Q: The target is a GntR family transcriptional regulator from Corynebacterium: MEQLAASITASINIGILVPGVQLSEVALAQQYGVSRNTLREAFRLLARDGLVEHVPHRGVFVRTMTAHDLKDIYAYRRFVELGAITYAYSDAHRTLDCLRRMRVACDHGEAGMLAENWIDVGNANVDFHQAIVDFVGSAFLTRNARIALAQSRLAFLVHPNGNDVHSPFVKKNRYIVNLLATGEVAAAHDELSTYLDRAESINLKLVADGNEDSE

The starting minibinder is: GVSEDEVETLGHLFQTFLKRKGLSSKPEDLEKNLDLFYEKFIEAVKSSPYAKSDEHLKFVKELDEGLLEKIKQ

Co-folded model of the target and the binder:
Amino acid sequence: MEQLAASITASINIGILVPGVQLSEVALAQQYGVSRNTLREAFRLLARDGLVEHVPHRGVFVRTMTAHDLKDIYAYRRFVELGAITYAYSDAHRTLDCLRRMRVACDHGEAGMLAENWIDVGNANVDFHQAIVDFVGSAFLTRNARIALAQSRLAFLVHPNGNDVHSPFVKKNRYIVNLLATGEVAAAHDELSTYLDRAESINLKLVADGNEDSE
Amino acid sequence: GVSEDEVETLGHLFQTFLKRKGLSSKPEDLEKNLDLFYEKFIEAVKSSPYAKSDEHLKFVKELDEGLLEKIKQ
Repeated sequence: MEQLAASITASINIGILVPGVQLSEVALAQQYGVSRNTLREAFRLLARDGLVEHVPHRGVFVRTMTAHDLKDIYAYRRFVELGAITYAYSDAHRTLDCLRRMRVACDHGEAGMLAENWIDVGNANVDFHQAIVDFVGSAFLTRNARIALAQSRLAFLVHPNGNDVHSPFVKKNRYIVNLLATGEVAAAHDELSTYLDRAESINLKLVADGNEDSE
Repeated sequence: GVSEDEVETLGHLFQTFLKRKGLSSKPEDLEKNLDLFYEKFIEAVKSSPYAKSDEHLKFVKELDEGLLEKIKQ
């Protein structure tokens, strides 16, 4: 059950199931080789996590983020990520693991930029920010940050604008991890704060532009 | 202990440190610059408001043995 929900989440993240699309029970059950009942249970898990929504009399849809949703998500991310980054160097083994994951995410994001694969850039960005939260070593924070980051990613999936939207964040991610690599935790915290302000502003603009088209 | 992945990560952190501080990567300068890197790493751990007081010393000893061995090869 949870594996099926994770597979559908992956399909959303790679752009196969785009925000706003209706999820066909028949087609998806056939595609994944599962019963309709199994698929409905996976949809309940995805709805609980805020990735899909049940629209009465119309079915299940990949969630489309509103401006209110984005402001709420970025409020969460500011409190959690800015707090979590101060835990860099609190545990040596966990810090090395998180820094490795942040470096790998930067490598993937830069490769995605070169290939103009904006899905890969978006996935790399989620991995980068997940590693920031994981400095704390809290399973609760890890699980809940995964949900919040997945929801914030939905806003990027509706806009295929590539280089101009993603490039500053790919470069800033590298700068942040480089600051952490030399022990400059306070500077990294301040850069992340500016980052989140800019990311929210851009995402709110993307949602506003999308809403003009969907009226 | 210190895992192979952790030693590799420290090597990458050390290369980043050299670049950001404008320090030489020539073989004759590596041991001195590695000592500087470890001083900054320990300083970062000591400056963390959440670090346990004695863990950084134990960890640095394990790292120093692993990374120094690799660099001397």

Where do they meet?

A: Binder helix 1 lies against target residues H93 to R103 and N178 to E184. Helix 2 and the following loop cover target T86, Y87 and Y89, while helix 3 meets A92, H93 and L96. Throughout, residues numbered up to 73 are the binder's, and higher ones the target's. All structures and binding effects here are predicted, not measured.

Q: What's E6→K/L63→R likely to do to binding?

A: Likely diminish it greatly, with no reliable pose emerging. Binder E6, in helix 1, normally hydrogen-bonds to target H93 and rests on L96, which L63 grazes from helix 3. Two positive charges may be unwelcome around that leucine.

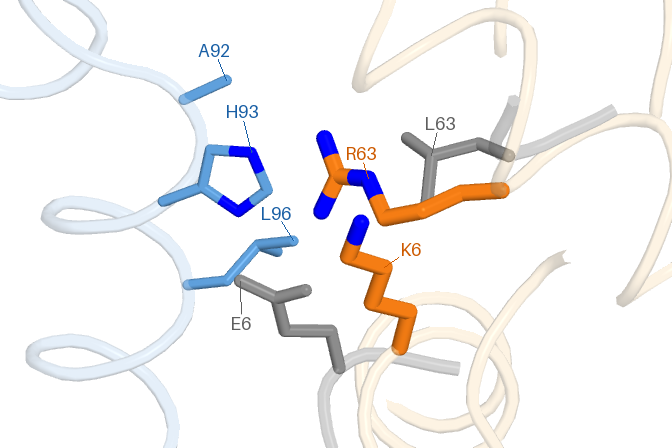
E6→K/L63→R is overlaid on the earlier pose near target A92, H93 and L96, with old side chains gray, new ones orange and target residues blue. In every panel, a dashed line is a polar contact in that particular model; the discussion ignores those that don't recur across predictions.

Q: Would the D5→V/H56→S mutant lose grip on the target?

A: No, its predicted grip tightens greatly. In helix 3, H56 has no lasting contact, whereas serine touches target D91 and hydrogen-bonds to A92's backbone. Binder Y50 and S53 gain hydrogen bonds to T86 and D91, respectively. V5 only brushes R100, so a closer fit around the small serine is plausible, though neither change is isolated. This becomes the parent sequence for further changes.

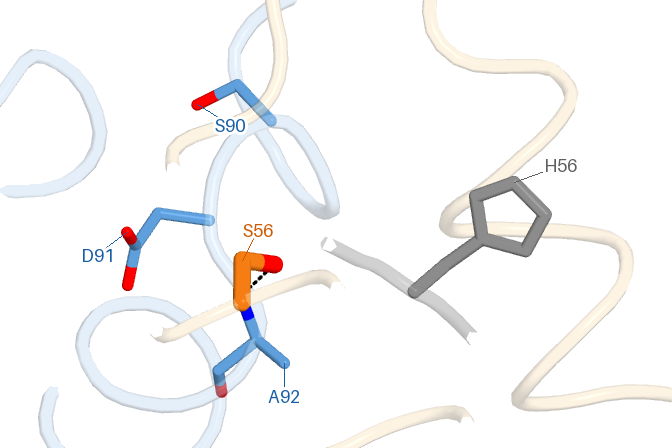
H56→S is shown near target S90, D91 and A92, with the old binder overlaid on the new pose.

Q: Does L13→R/S53→A/S56→P hurt or help?

A: It hurts predicted binding badly, leaving no trustworthy pose. Arginine puts a charge where binder L13 nestles against target L99 and A181. Alanine and proline lack the hydroxyls that serine offers D91 and A92. Any of these could be responsible.

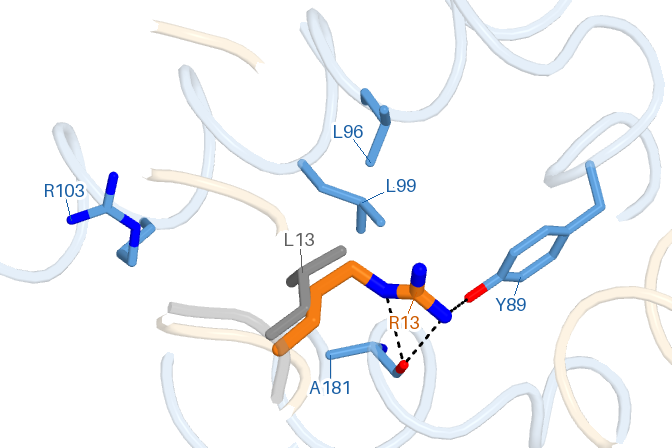
L13→R is shown with target L96, L99, R103 and A181.

Q: What should L13→Y/K52→A/S53→A do to binding?

A: Diminish it sharply, by prediction. Tyrosine adds contacts with target R103, V177 and L99's backbone, but neighbouring binder T9, H12 and T16 each lose an interaction, suggesting that the ring displaces helix 1. A53 also drops the D91 hydrogen bond, while loop residue K52 has little contact to lose.

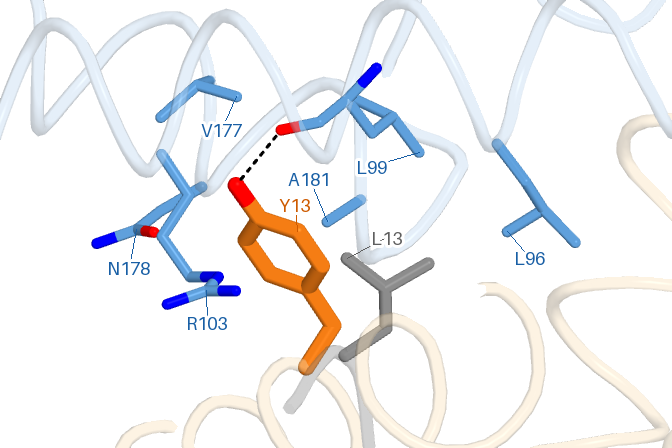
L13→Y is shown with target L99, R103, V177 and A181.

Q: Would E6→D/L10→F/K52→E loosen the grip?

A: Yes, the modelled grip loosens. The shorter D6 misses the hydrogen bond to target H93, F10 only skims L96 where leucine sits against it, and E52 remains peripheral. Binder S53 also loses D91. The blame can't be assigned to one change.

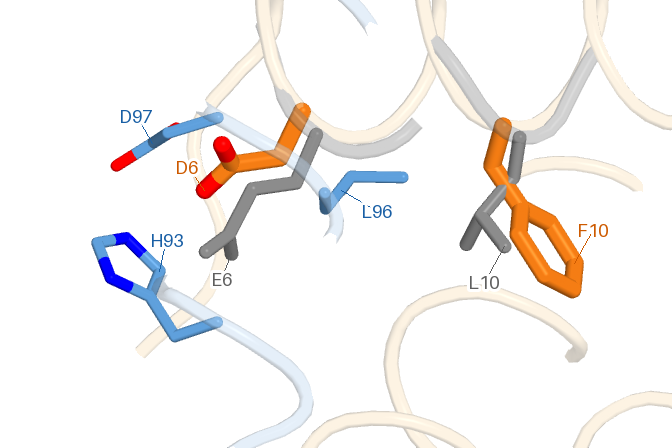
E6→D/L10→F is shown with target H93, L96 and D97.

Q: Say whether R20→L/F41→Q/Y50→F hurts or helps.

A: It's predicted to hurt greatly. In helix 1, L20 forfeits arginine's salt bridge to target E184 and its contact with T182. In this combination, Q41 in helix 2 loses phenylalanine's contacts with Y89 and L96. In the loop, F50 lacks tyrosine's hydroxyl and keeps Y87 but not T86 or S90.

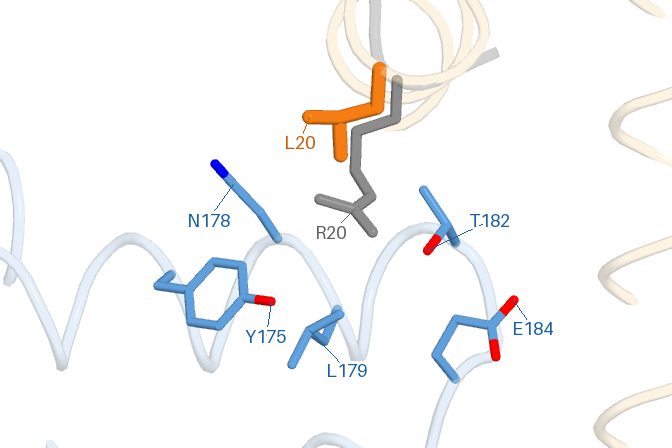
R20→L is shown with target N178, T182 and E184.

Q: What's the likely effect of L13→W/T16→S/S48→V?

A: Much weaker predicted binding, without a dependable pose. Tryptophan may be too bulky for leucine's place against target L99 and A181, and serine removes a methyl group beside N178 and A181. Binder loop residue S48 only grazes the target in the parent sequence, so its part is unclear.

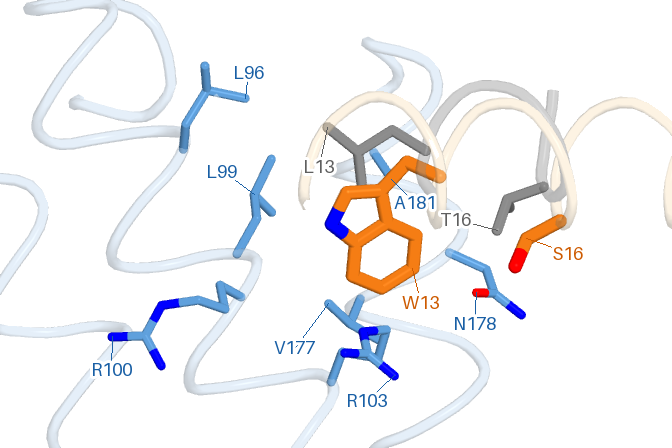
L13→W/T16→S is shown with target L99, R103, N178 and A181.

Q: If E6→T/R20→E/S56→Y were made, would it lose grip?

A: Yes, the expected loss is large, and its placement is uncertain. E20 would face target E184 with a like charge, and tyrosine may crowd serine's spot by D91 and A92. Threonine also shortens the side chain that reaches H93.

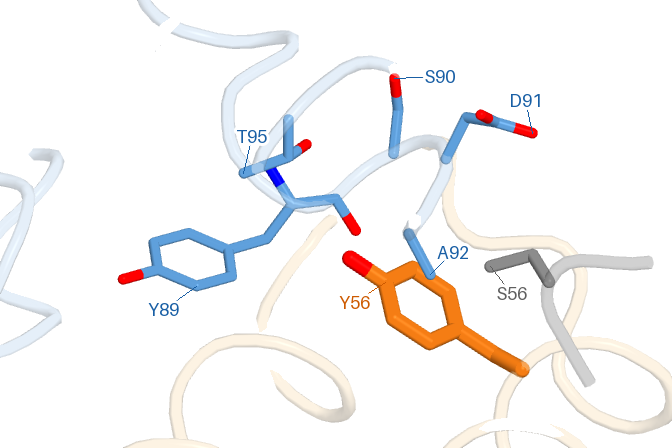
S56→Y is shown with target S90, D91 and A92.

Q: Does T16→L/Y50→W/E55→Q help or hurt?

A: It hurts modelled binding severely. L16 keeps target N178 but loses A181, while binder L13 and F17 come off L99 and T182, hinting that helix 1 sits less well. W50 retains most of tyrosine's contacts, including a hydrogen bond to T86, and Q55, in helix 3, loses only a faint touch on H93.

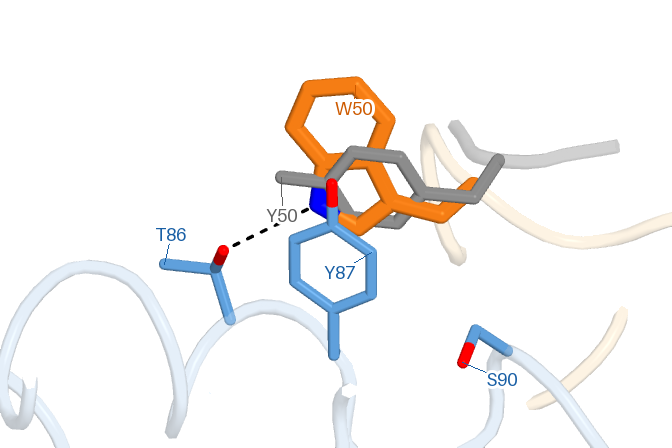
Y50→W is shown with target T86, Y87 and S90.

Q: What's S53→Y/F59→L likely to do?

A: It's predicted to weaken binding. Both lie in helix 3: Y53 loses serine's hydrogen bond to target D91, and L59 keeps A92 and H93 but misses L96. Binder L10 and F41 also leave L96, and Y50 loses its T86 hydrogen bond. New contacts from K52's backbone and L63 apparently don't compensate.

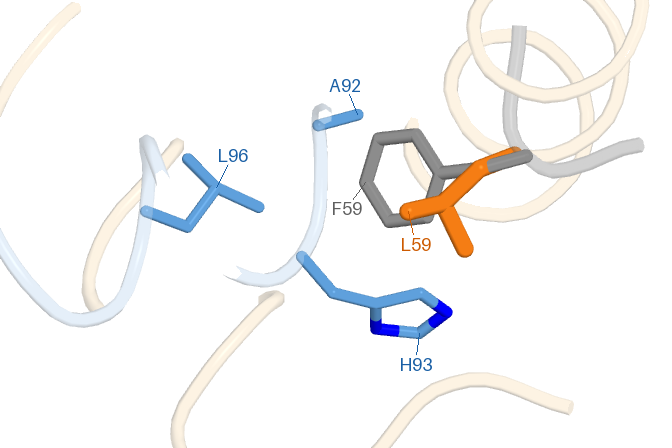
F59→L is shown with target A92, H93 and L96.

Q: Would the V5→E/L10→F/F41→Q mutant lose grip?

A: No, its computed grip tightens, and it becomes the parent sequence. In helix 1, E5 forms a salt bridge with target R100, which valine hardly reaches. Q41 gives up L96 but stays against Y89, hydrogen-bonding to it and to A181's backbone. F10 only skims L96, where binder L63 now settles, and H12 and Y50 lose their hydrogen bonds. The new polar links plausibly outweigh those losses. L10→F and F41→Q also occur in poorer mutants, so the accompanying changes matter.

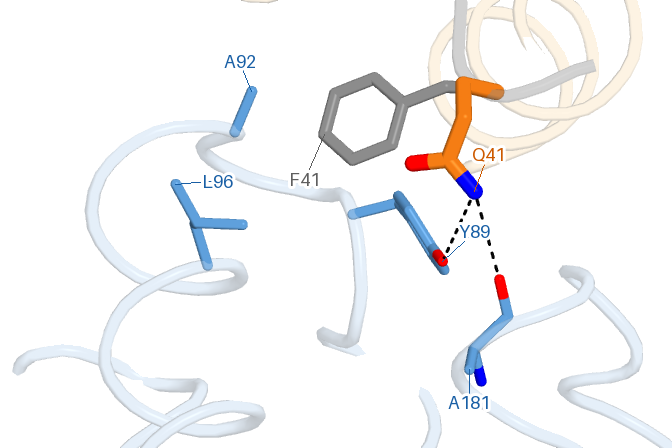
F41→Q is shown with target Y89, A92, L96 and A181.

Q: Say whether A44→I/Y50→Q/F59→Y hurts or helps.

A: It hurts, by prediction. In helix 2, I44 keeps target Y89 and adds G183, but binder Q41 and V45 lose Y89, perhaps pushed away by the extra bulk. Q50 loses T86, while Y59 keeps phenylalanine's contacts.

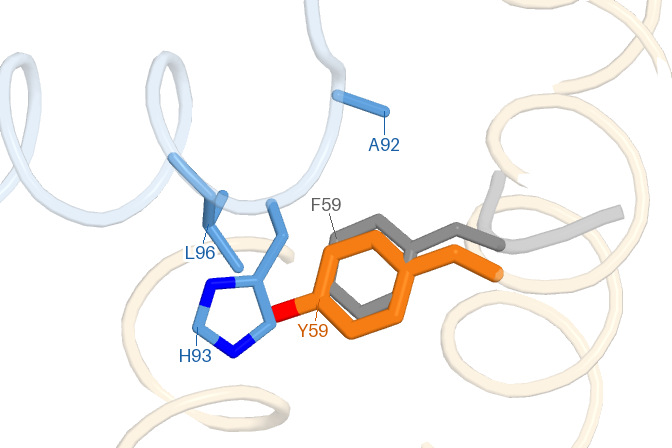
F59→Y is shown with target A92, H93 and L96.

Q: How is E5→F/A44→G likely to affect binding?

A: It's expected to diminish it. F5 lies against target R100 but can't form a salt bridge. G44, lacking alanine's methyl group, scarcely reaches Y89, and binder V45 loses that ring too. Either change could contribute.

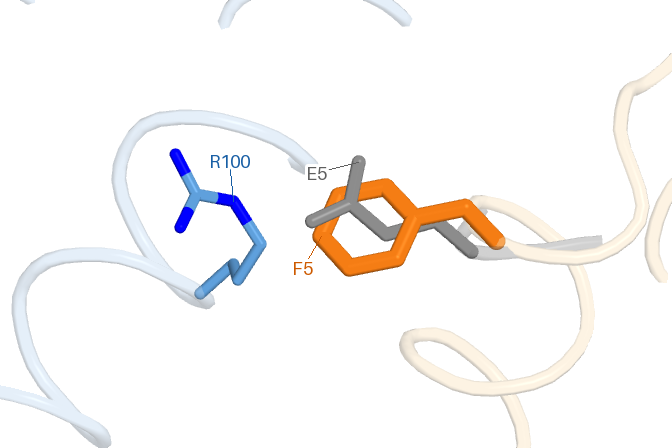
E5→F is shown with target R100.

Q: Would R20→L/Y50→L loosen the hold?

A: Yes, the predicted hold loosens. L20 again loses target T182 and E184, and L50 keeps Y87 but not T86. Binder K21 and K40 form salt bridges with E184 instead, and T16 hydrogen-bonds to R103, which may cushion the loss.

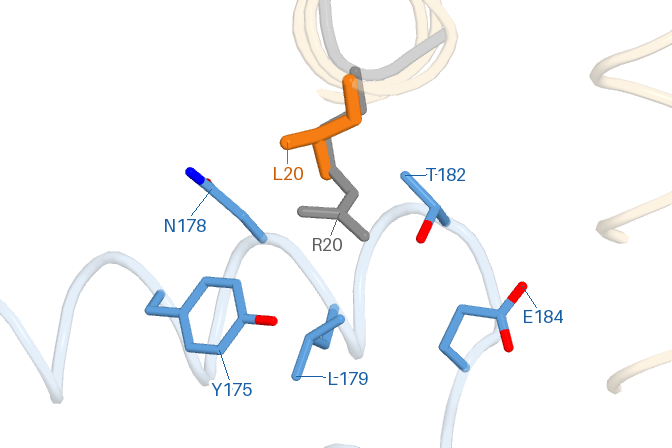
R20→L is shown beside target N178, T182 and E184.

Q: Does S48→D/Y50→Q/K52→R hurt or help?

A: It hurts computed binding greatly, and the binder adopts a different pose. D48 trades serine's contact with target Y89 for a salt bridge to R94. Q50 leaves T86 and Y87 to brush G137 and A139, and R52 finds no stable partner. This loop probably helps set the binder's orientation.

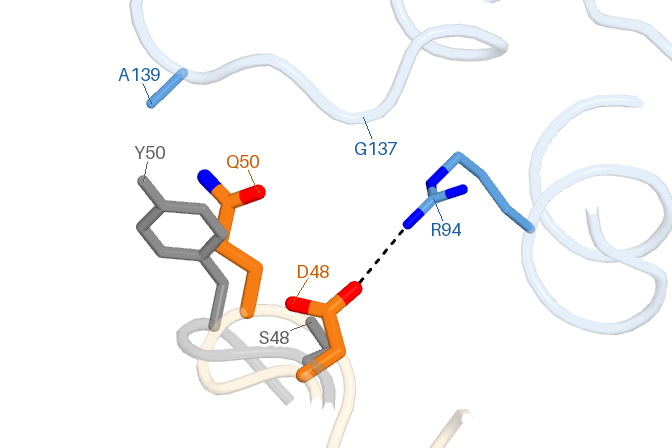
S48→D/Y50→Q is shown near target R94, G137 and A139, with the old binder overlaid on the new pose.

Q: What's E6→N/A51→H likely to do to binding?

A: Likely little: the prediction is about the same, and the parent sequence stays. N6 keeps target L96 but loses the H93 hydrogen bond, suggesting that bond is dispensable here. Binder loop position 51 hardly meets the target with either side chain.

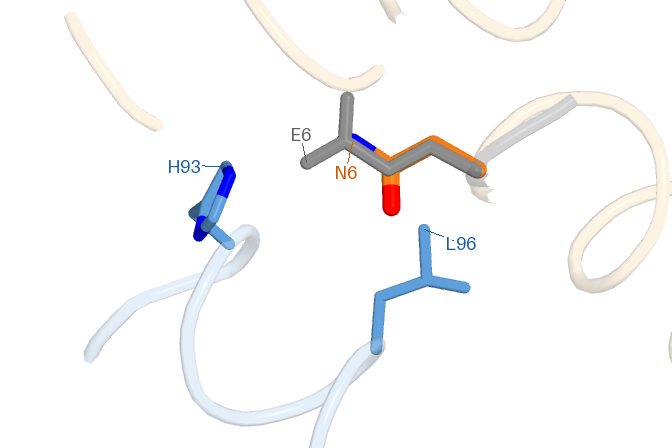
E6→N is shown with target H93 and L96.

Q: Which design ranks best overall?

A: The one carrying D5→E/L10→F/F41→Q/H56→S, predicted to bind far better than the start, with a confidently modelled interface: GVSEEEVETFGHLFQTFLKRKGLSSKPEDLEKNLDLFYEKQIEAVKSSPYAKSDESLKFVKELDEGLLEKIKQ

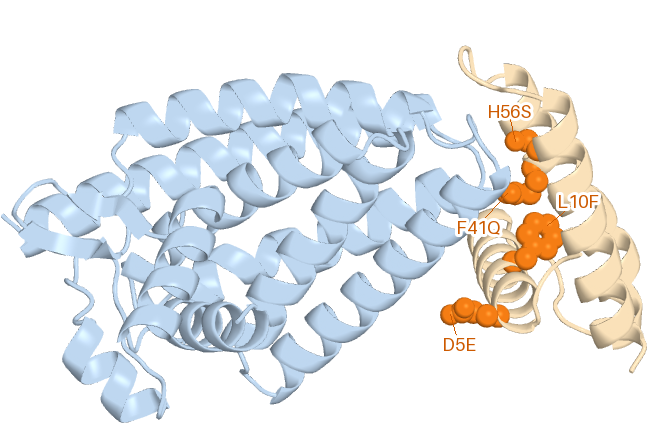
The whole final complex shows the target in pale blue and the binder in pale orange, with side chains that differ from the start as orange spheres.

Q: What does this target want from a binder?

A: The predictions favor complementary charges at both ends of helix 1, with binder E5 facing target R100 and R20 facing E184. Between them, they favor leucine at 13 against L99 and A181, and threonine at 16. Around target Y89, they favor a hydrogen-bonding Q41 with compact A44, V45 and S48, plus Y50 against T86 and Y87. In helix 3, they favor small serines at 53 and 56 near D91 and A92, and an aromatic F59 reaching L96.

They disfavor charge or bulk at binder position 13, large residues at 56, replacing R20 or Y50, and positive charges at 6 and 63 together. Every mutant combines changes, so each single-position preference remains an inference.